Side chains at the interface of a minibinder and a HicB antitoxin

The starting design is a 63-residue minibinder with two helices, the first of which lies along a largely acidic surface of its target, a cyanobacterial HicB family antitoxin from a type II toxin-antitoxin system. All structures and binding outcomes here are computed predictions rather than measurements.

Target sequence: MNNLFLYSFEIRPLREEEGGGYLISFPDFNECISDGETPEEAMKNGFDALQETINALESMGFPIPKPLSSKKNKDNFIQQIPENLYQRLETLAKKEKMTINSLINSLLEESLTKKETKIAS

Starting design: SRRRRRKRLKRRIRIYRRRLEFYAEALEIARRQGNPERVERVERIYRKAMRTYERLVRELEAV

The two are predicted to dock like this:
């Protein structure tokens, strides 16, 4: 399961009485959640937790939930992307002859690599 | 604030407690199956989560 981004996730801000920050959750999994001080940090921590959850399920011999395995998860993913951004991604994906998910993964990998290289430079 | 930091630490401790419960179950099952690669992988995940959990508990006590 190399493309973890295919799993739906929800990011919501946490209220002051909750301690602030952002919470990320993965509806396809039972209680796979994490947090961060920014949405980017919550995503990083969340996908780390998702990978660990999958590894644990594999060690138990349990089936791994498939991406977009519920209608609710599919709807949540669409609602998290502004419509104009989604249309821009869709148009570019067609031009590049890629699926929209492959394009999104490529863009995220490039951005993360750039930030990681900046720390080393 | 001190109150906000306590709420954040309590939330994170709860998250890691649930992770540890899940990873401990996974580790027990992997050991019964006799698969050393699975055991080593889950044991590493468990130890990492346990270290983080213990750190969070100490931080909450210091707040």

The binder's first helix begins with basic residues. R4 forms a salt bridge with target E16, R8 and R12 with target E37, R11 and R12 with target D35, and R18 with target E31. Binder I15 and R19 meet the target strand containing I33 and S34. Farther along, the interface turns hydrophobic, as binder F22, A26 and I29 gather around target M60. The second helix contributes R38 against target S59 and K48 opposite target E52. Each candidate carries substitutions in the binder and is compared with the incumbent, the best design so far, from which it is made.

1. R8V replaces an arginine that lies against target E37 and forms a salt bridge with it. Computed binding is essentially unchanged, and the starting design remains the incumbent. The valine rests on target G19, while binder R4 switches from target E16 to E37 and binder R12 lets go of that same glutamate. Neighboring arginines can apparently cover for one another here.

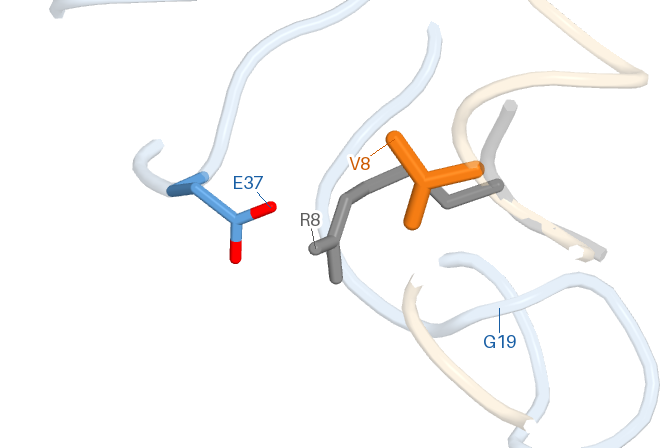
R8V beside target G19 and E37, with the old side chain gray, the new one orange and target residues blue. In every panel, a dashed line is a polar contact in that particular model; the text counts only contacts that most of the models share.

2. R8K + R12H alters both arginines paired with target E37, the second of which also pairs with target D35. The candidate comes out behind in the prediction. Lysine preserves its salt bridge, but histidine only grazes target D35, the binder shifts, and its R19 loses its hydrogen bonds. The shorter, mostly neutral histidine is a plausible cause, though its effect is not isolated.

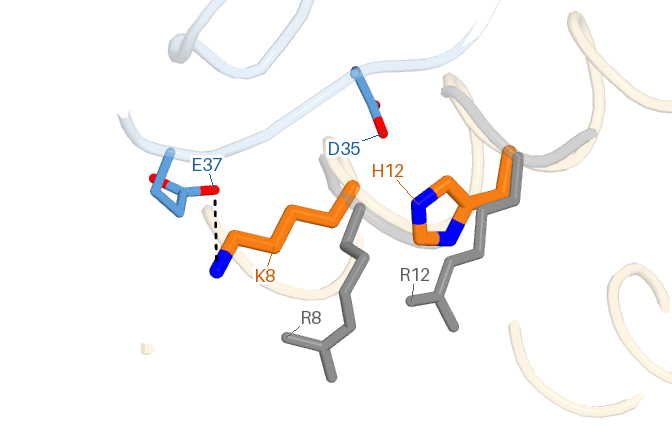
R8K + R12H near target D35 and E37, with the old binder laid onto the new pose.

3. R4Q + R19N changes one arginine that contacts target E16 and G19, and another that hydrogen-bonds to target S34 and the backbone of I33. The pair is predicted to diminish binding. Glutamine keeps only the contact with target G19, and asparagine finds no lasting partner. Reduced charge and reach probably both contribute.

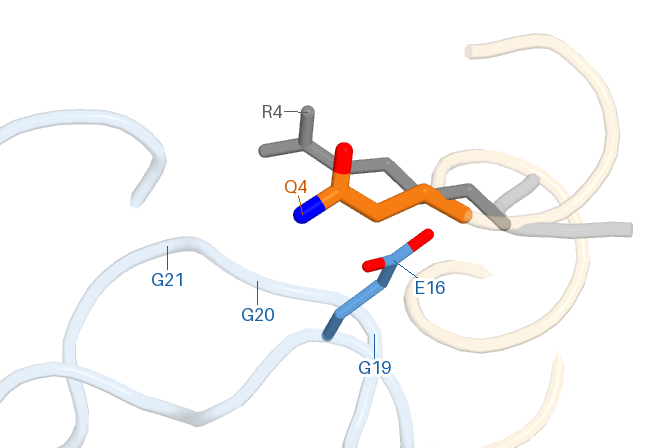
R4Q with target E16, G19, G20 and G21.

4. In R11M + R18K, the first arginine has an extensive network: it rests on target L14, pairs with target D35 and hydrogen-bonds to the target backbone at E18 and G20. The second pairs with target E31. Computed binding goes down. Lysine retains that pairing, but methionine merely leans on target E18, while binder R8 takes over the bonds to target G20 and D35. The likelier cost is at position 11, since methionine has neither charge nor a side-chain hydrogen-bond donor.

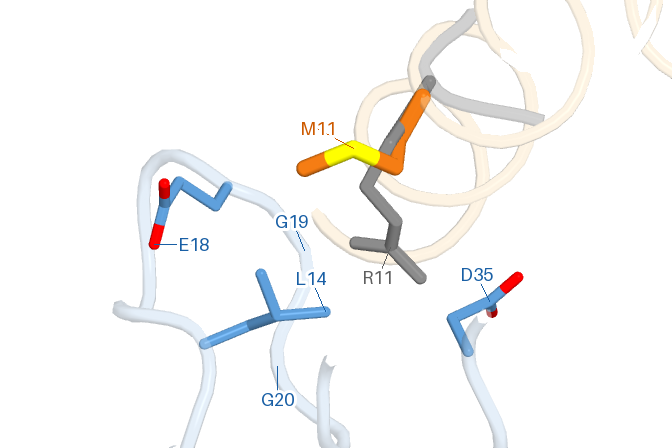
R11M among target L14, E18, G19, G20 and D35.

5. I15K puts a charge where isoleucine sits against target I33. By the model, this candidate is less likely to bind. Lysine still touches that residue and adds a hydrogen bond to its backbone, but binder R11 slips off target L14 and binder R12 loses contacts with target D35 and E37. The new bond seems not to repay the disturbance to its neighbors.

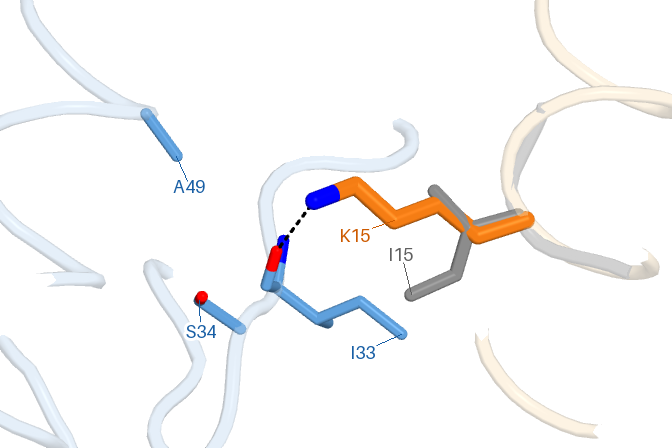
I15K near target I33, S34 and A49, with the old binder laid onto the new pose.

6. R4N + A26R shortens the residue lying on target E16 and G19 and enlarges the alanine touching target M60. The combination is expected to hurt binding. Asparagine scarcely reaches the old partners. The new arginine spreads over target M60 and F62, but binder F22 loses target A56 and binder R19 loses target S34. Either the missing salt bridge or crowding at the hydrophobic patch could be responsible.

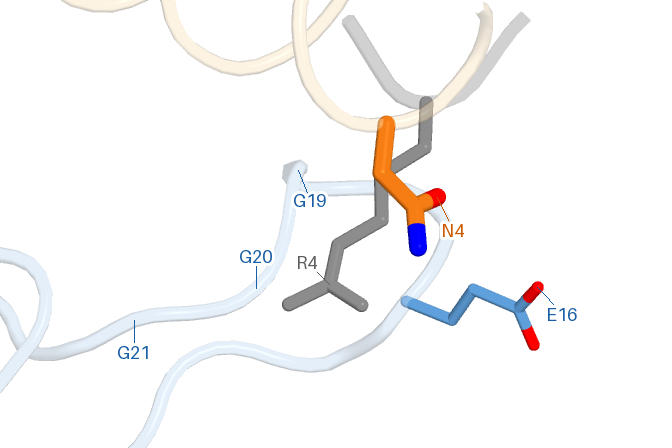
R4N with target E16, G19, G20 and G21.

7. F22D exchanges a ring nestled among target T53, A56, L57 and M60 for a small acid. Computed binding falls. Aspartate makes no persistent contact, and binder R11, R19 and Q33 also lose interactions. This single substitution suggests that covering the nonpolar patch helps seat the whole helix, a task for which a short, charged group is poorly suited.

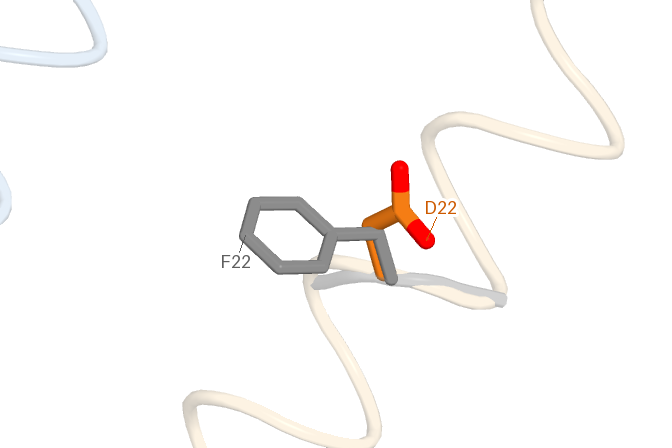
F22D with the old binder laid onto the new pose and no target residue near enough to draw.

8. R11Y + R19K replaces two arginines that bond to the target backbone, the first at E18 and G20 and the second at I33. The prediction places this candidate behind the incumbent. No reliable bound arrangement emerges, so new contacts cannot be assigned. Neither replacement offers arginine's array of hydrogen-bond donors, which may explain the loss.

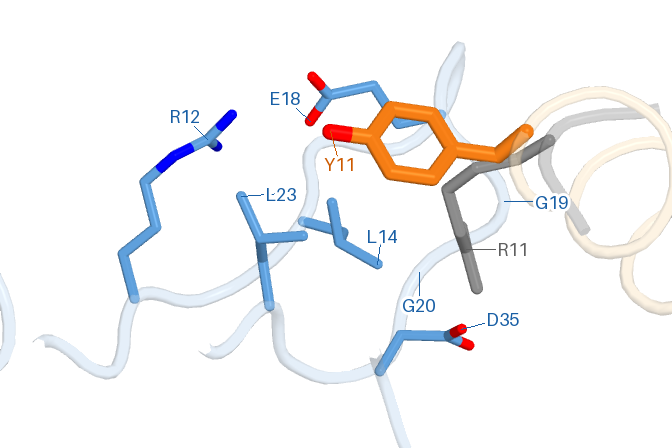
R11Y with nearby target residues, including L14, E18, G20 and D35.

9. R11K + R41N changes the arginine held between target D35 and the target backbone at E18 and G20, along with a second-helix arginine that has no regular partner. The model rates it less likely to bind. Again the binder cannot be placed with confidence. Lysine keeps the charge, hinting that charge alone is insufficient at position 11, although R41N may share the blame.

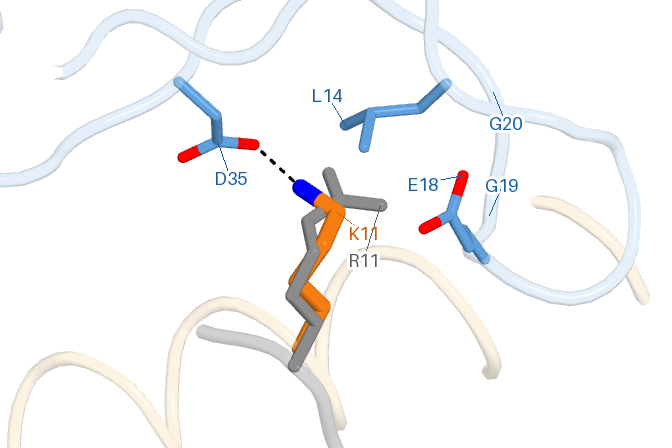
R11K among target L14, E18, G19, G20 and D35.

10. E37A + V42A trims two second-helix residues: the binder's own E37, which has no sustained target contact, and V42, which brushes target S59. The pair is predicted to boost binding and becomes the incumbent. Neither alanine adds an interaction, and the bonds from binder R12 to target E37 and from binder Y23 to target E52 disappear. The contacts therefore do not explain the gain, though removing a negative charge might suit this acidic surface.

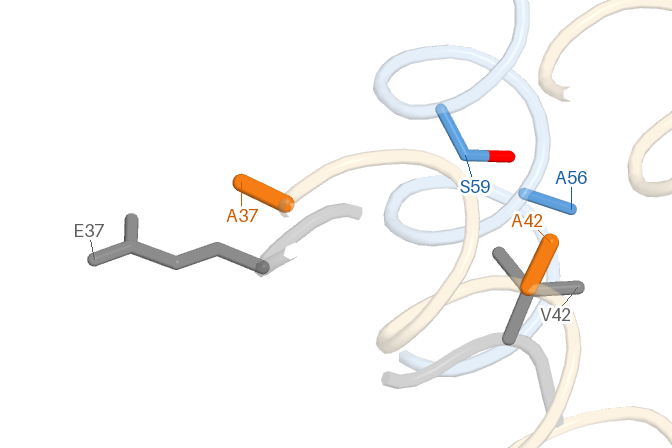
Binder E37A + V42A with target A56 and S59.

11. I45M + K48L replaces an isoleucine that, in the new incumbent, rests on target N55 and A56, and the lysine paired with target E52. Computed binding drops sharply. Methionine keeps the isoleucine's partners, whereas leucine leaves the glutamate untouched. Loss of that salt bridge is the most evident explanation, but the two effects are not separated.

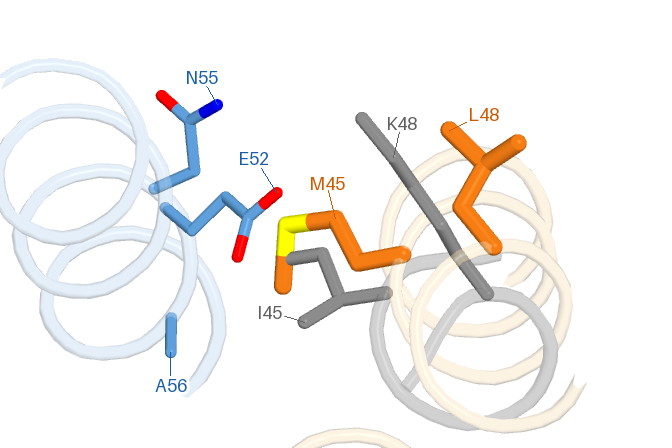
I45M + K48L opposite target E52, N55 and A56.

12. R11A + R12Y substitutes both arginines paired with target D35, the first of which also contacts target L14 and the backbone of E18. This candidate comes out far behind in the prediction. Its placement is too uncertain for contacts to be read. Presumably, removing both partners of the aspartate deprives the helix of an anchor.

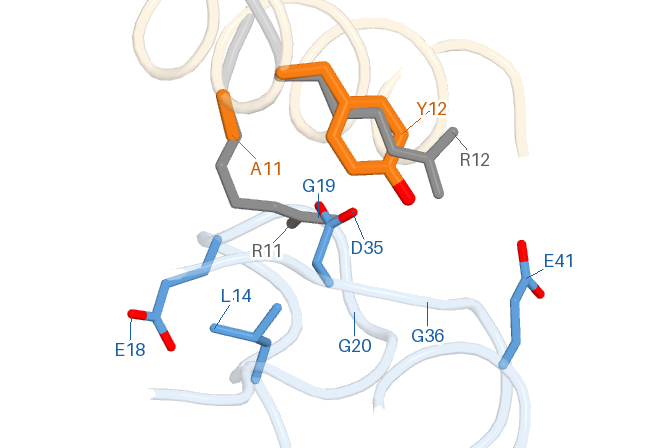
R11A + R12Y laid onto the earlier design's pose, near target residues including L14, E18, D35 and E41.

13. R4W + I45S changes the arginine at target E16 and G19 and the isoleucine at target N55 and A56. Together they are expected to hurt binding. Tryptophan lies on the same residues without a salt bridge, while serine trades nonpolar contact for a hydrogen bond to target E52. That bond, and a new salt bridge from binder R12 to target E41, apparently fail to compensate.

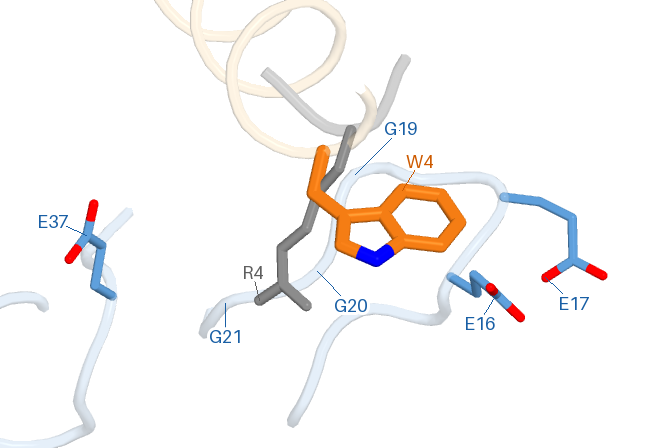
R4W with nearby target residues, including E16, G19 and E37.

14. I45L moves the branch point of the side chain touching target N55 and A56. Computed binding goes up, and the substitution is carried forward. Leucine keeps both contacts and also reaches target E52, to which binder Y23 regains its hydrogen bond. Because the two side chains are isomers, a better fit of shape is the likely reason.

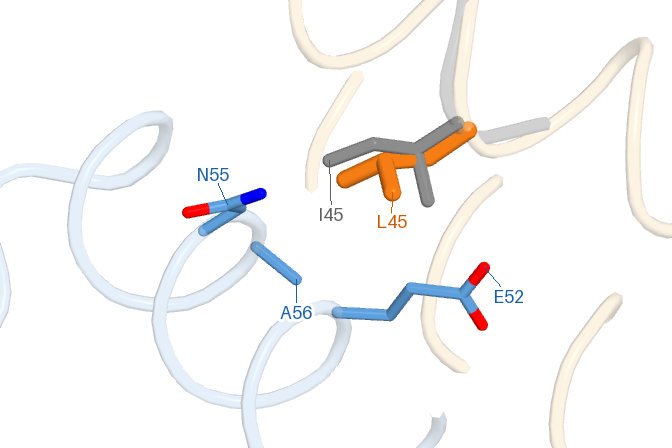
I45L against target E52, N55 and A56.

15. R18K + R41Y alters the partner of target E31 and an arginine that now lies on target N55 and S59 and pairs with target E58. By the model, the candidate is much less likely to bind. Lysine again preserves its salt bridge, while tyrosine touches and hydrogen-bonds to target N55 alone. Suspicion falls on the charge lost at position 41, although R18K is not cleared.

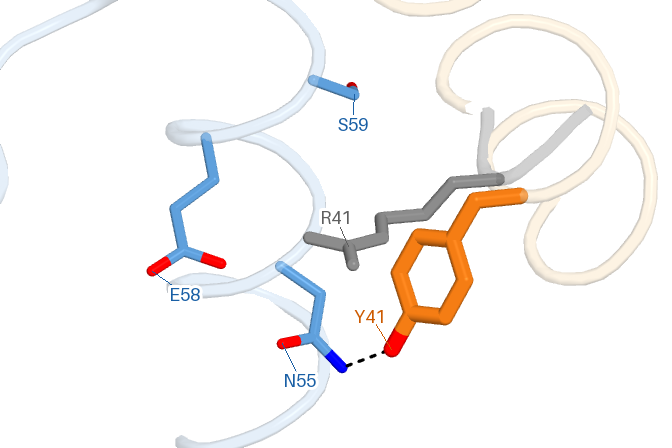
R41Y beside target N55, E58 and S59.

16. K7A + Q33N shortens a lysine resting on target E17 and a glutamine bonded to the backbone of target M60. The candidate comes out ahead in the prediction and takes over as incumbent. Alanine only skims target E17, E18 and G19, and asparagine keeps the backbone bond. No new interaction accounts for the result; shorter side chains may simply have less freedom to lose in the complex.

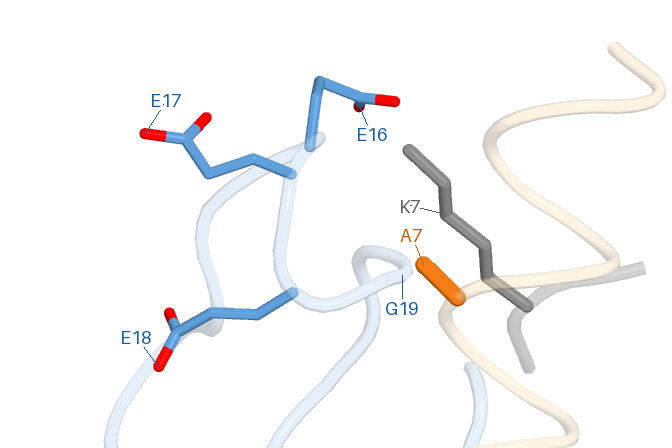
K7A near target E16, E17, E18 and G19.

17. R12F puts an aromatic ring in place of an arginine that lies against target D35 and pairs with its charge. The substitution is predicted to diminish binding greatly. Phenylalanine touches the aspartate but cannot form a salt bridge, and binder R11 loses its close fit there and its bond to target G20. This site appears to need a charged partner as well as a covering surface.

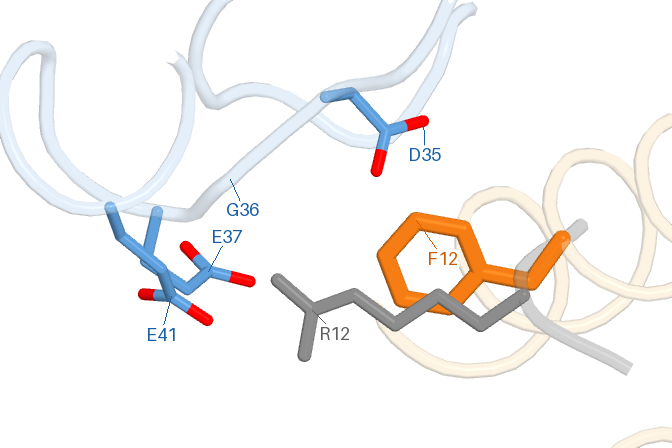
R12F with target D35, G36, E37 and E41.

18. I15M + A30I changes the isoleucine on target I33 and an alanine just within reach of target S59. Computed binding goes down steeply. Methionine keeps its partner and the new isoleucine meets target M60, but the binder shifts. Its R11 and R19 lose backbone bonds to target G20 and I33, and its F22 moves from target T53 toward F62. Added bulk may push the helix out of register, though either substitution could contribute.

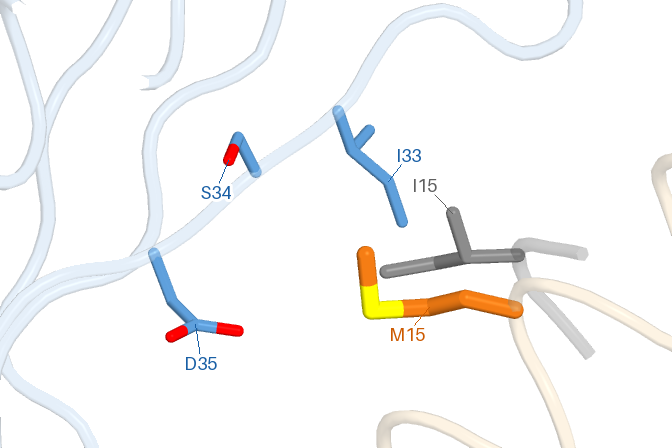
I15M beside target I33, S34 and D35.

19. R19K conserves the charge of the residue that hydrogen-bonds to target S34 and the backbone of I33. The change is expected to hurt binding, and the incumbent stands. Lysine abandons the strand for a salt bridge with target E52. Arginine's value here thus seems to lie in its hydrogen-bonding geometry more than in its charge.

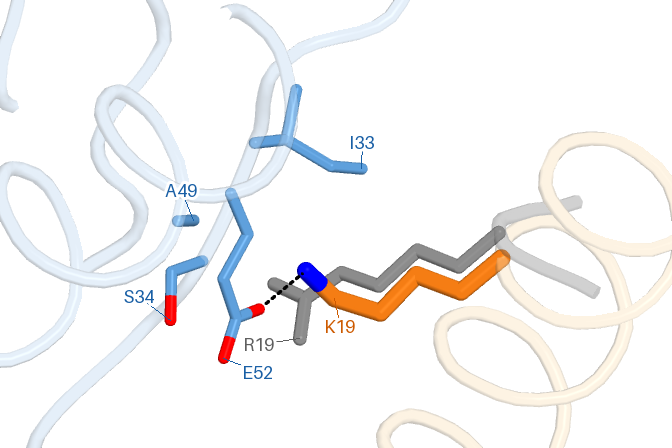
R19K among target I33, S34, A49 and E52.

The best design carries K7A + Q33N + E37A + V42A + I45L, accumulated from candidates 10, 14 and 16. It comes out far ahead of the starting design in the prediction, and its interface is modelled with confidence.

Final design: SRRRRRARLKRRIRIYRRRLEFYAEALEIARRNGNPARVERAERLYRKAMRTYERLVRELEAV

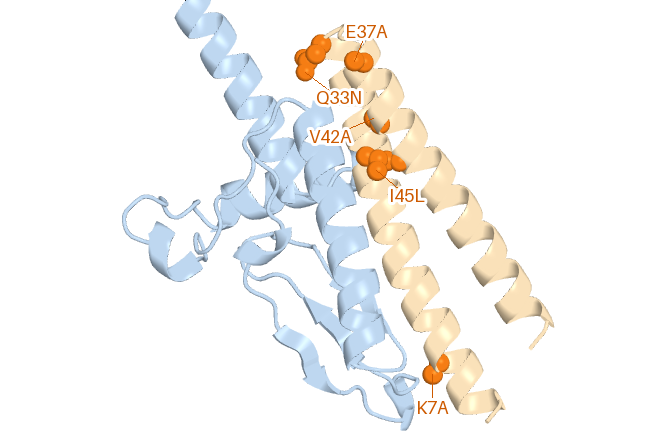
The final complex, with the target pale blue, the binder pale orange and side chains that differ from the start as orange spheres.

Against this target, the predictions favor a helix that presents arginines to the acidic strand and loop. Binder R11 and R12 pair with target D35, R11 also bonds to the loop backbone, and R19 holds target I33 and S34. Single substitutions support arginine at positions 12 and 19, while the case for position 11 rests on paired changes, all unfavorable. Binder R4 and R18 add salt bridges whose separate worth is untested. Position 8 tolerates valine, and position 7 accepts alanine alongside Q33N.

The predictions also favor well-fitted nonpolar side chains: binder I15 on target I33, binder F22, A26 and I29 around target M60, and leucine rather than isoleucine at position 45, against target E52, N55 and A56. Bordering this patch, binder R41 and K48 appear best kept positive, opposite target E58 and E52, and an amide at position 33 bonds to the backbone of target M60. The changes to avoid, by the model, are charged residues at positions 15 and 22, uncharged partners for target D35, lysine where arginine bonds to the backbone and, more tentatively, extra bulk at positions 26 and 30. Here, a new contact seldom makes up for disturbing an established one.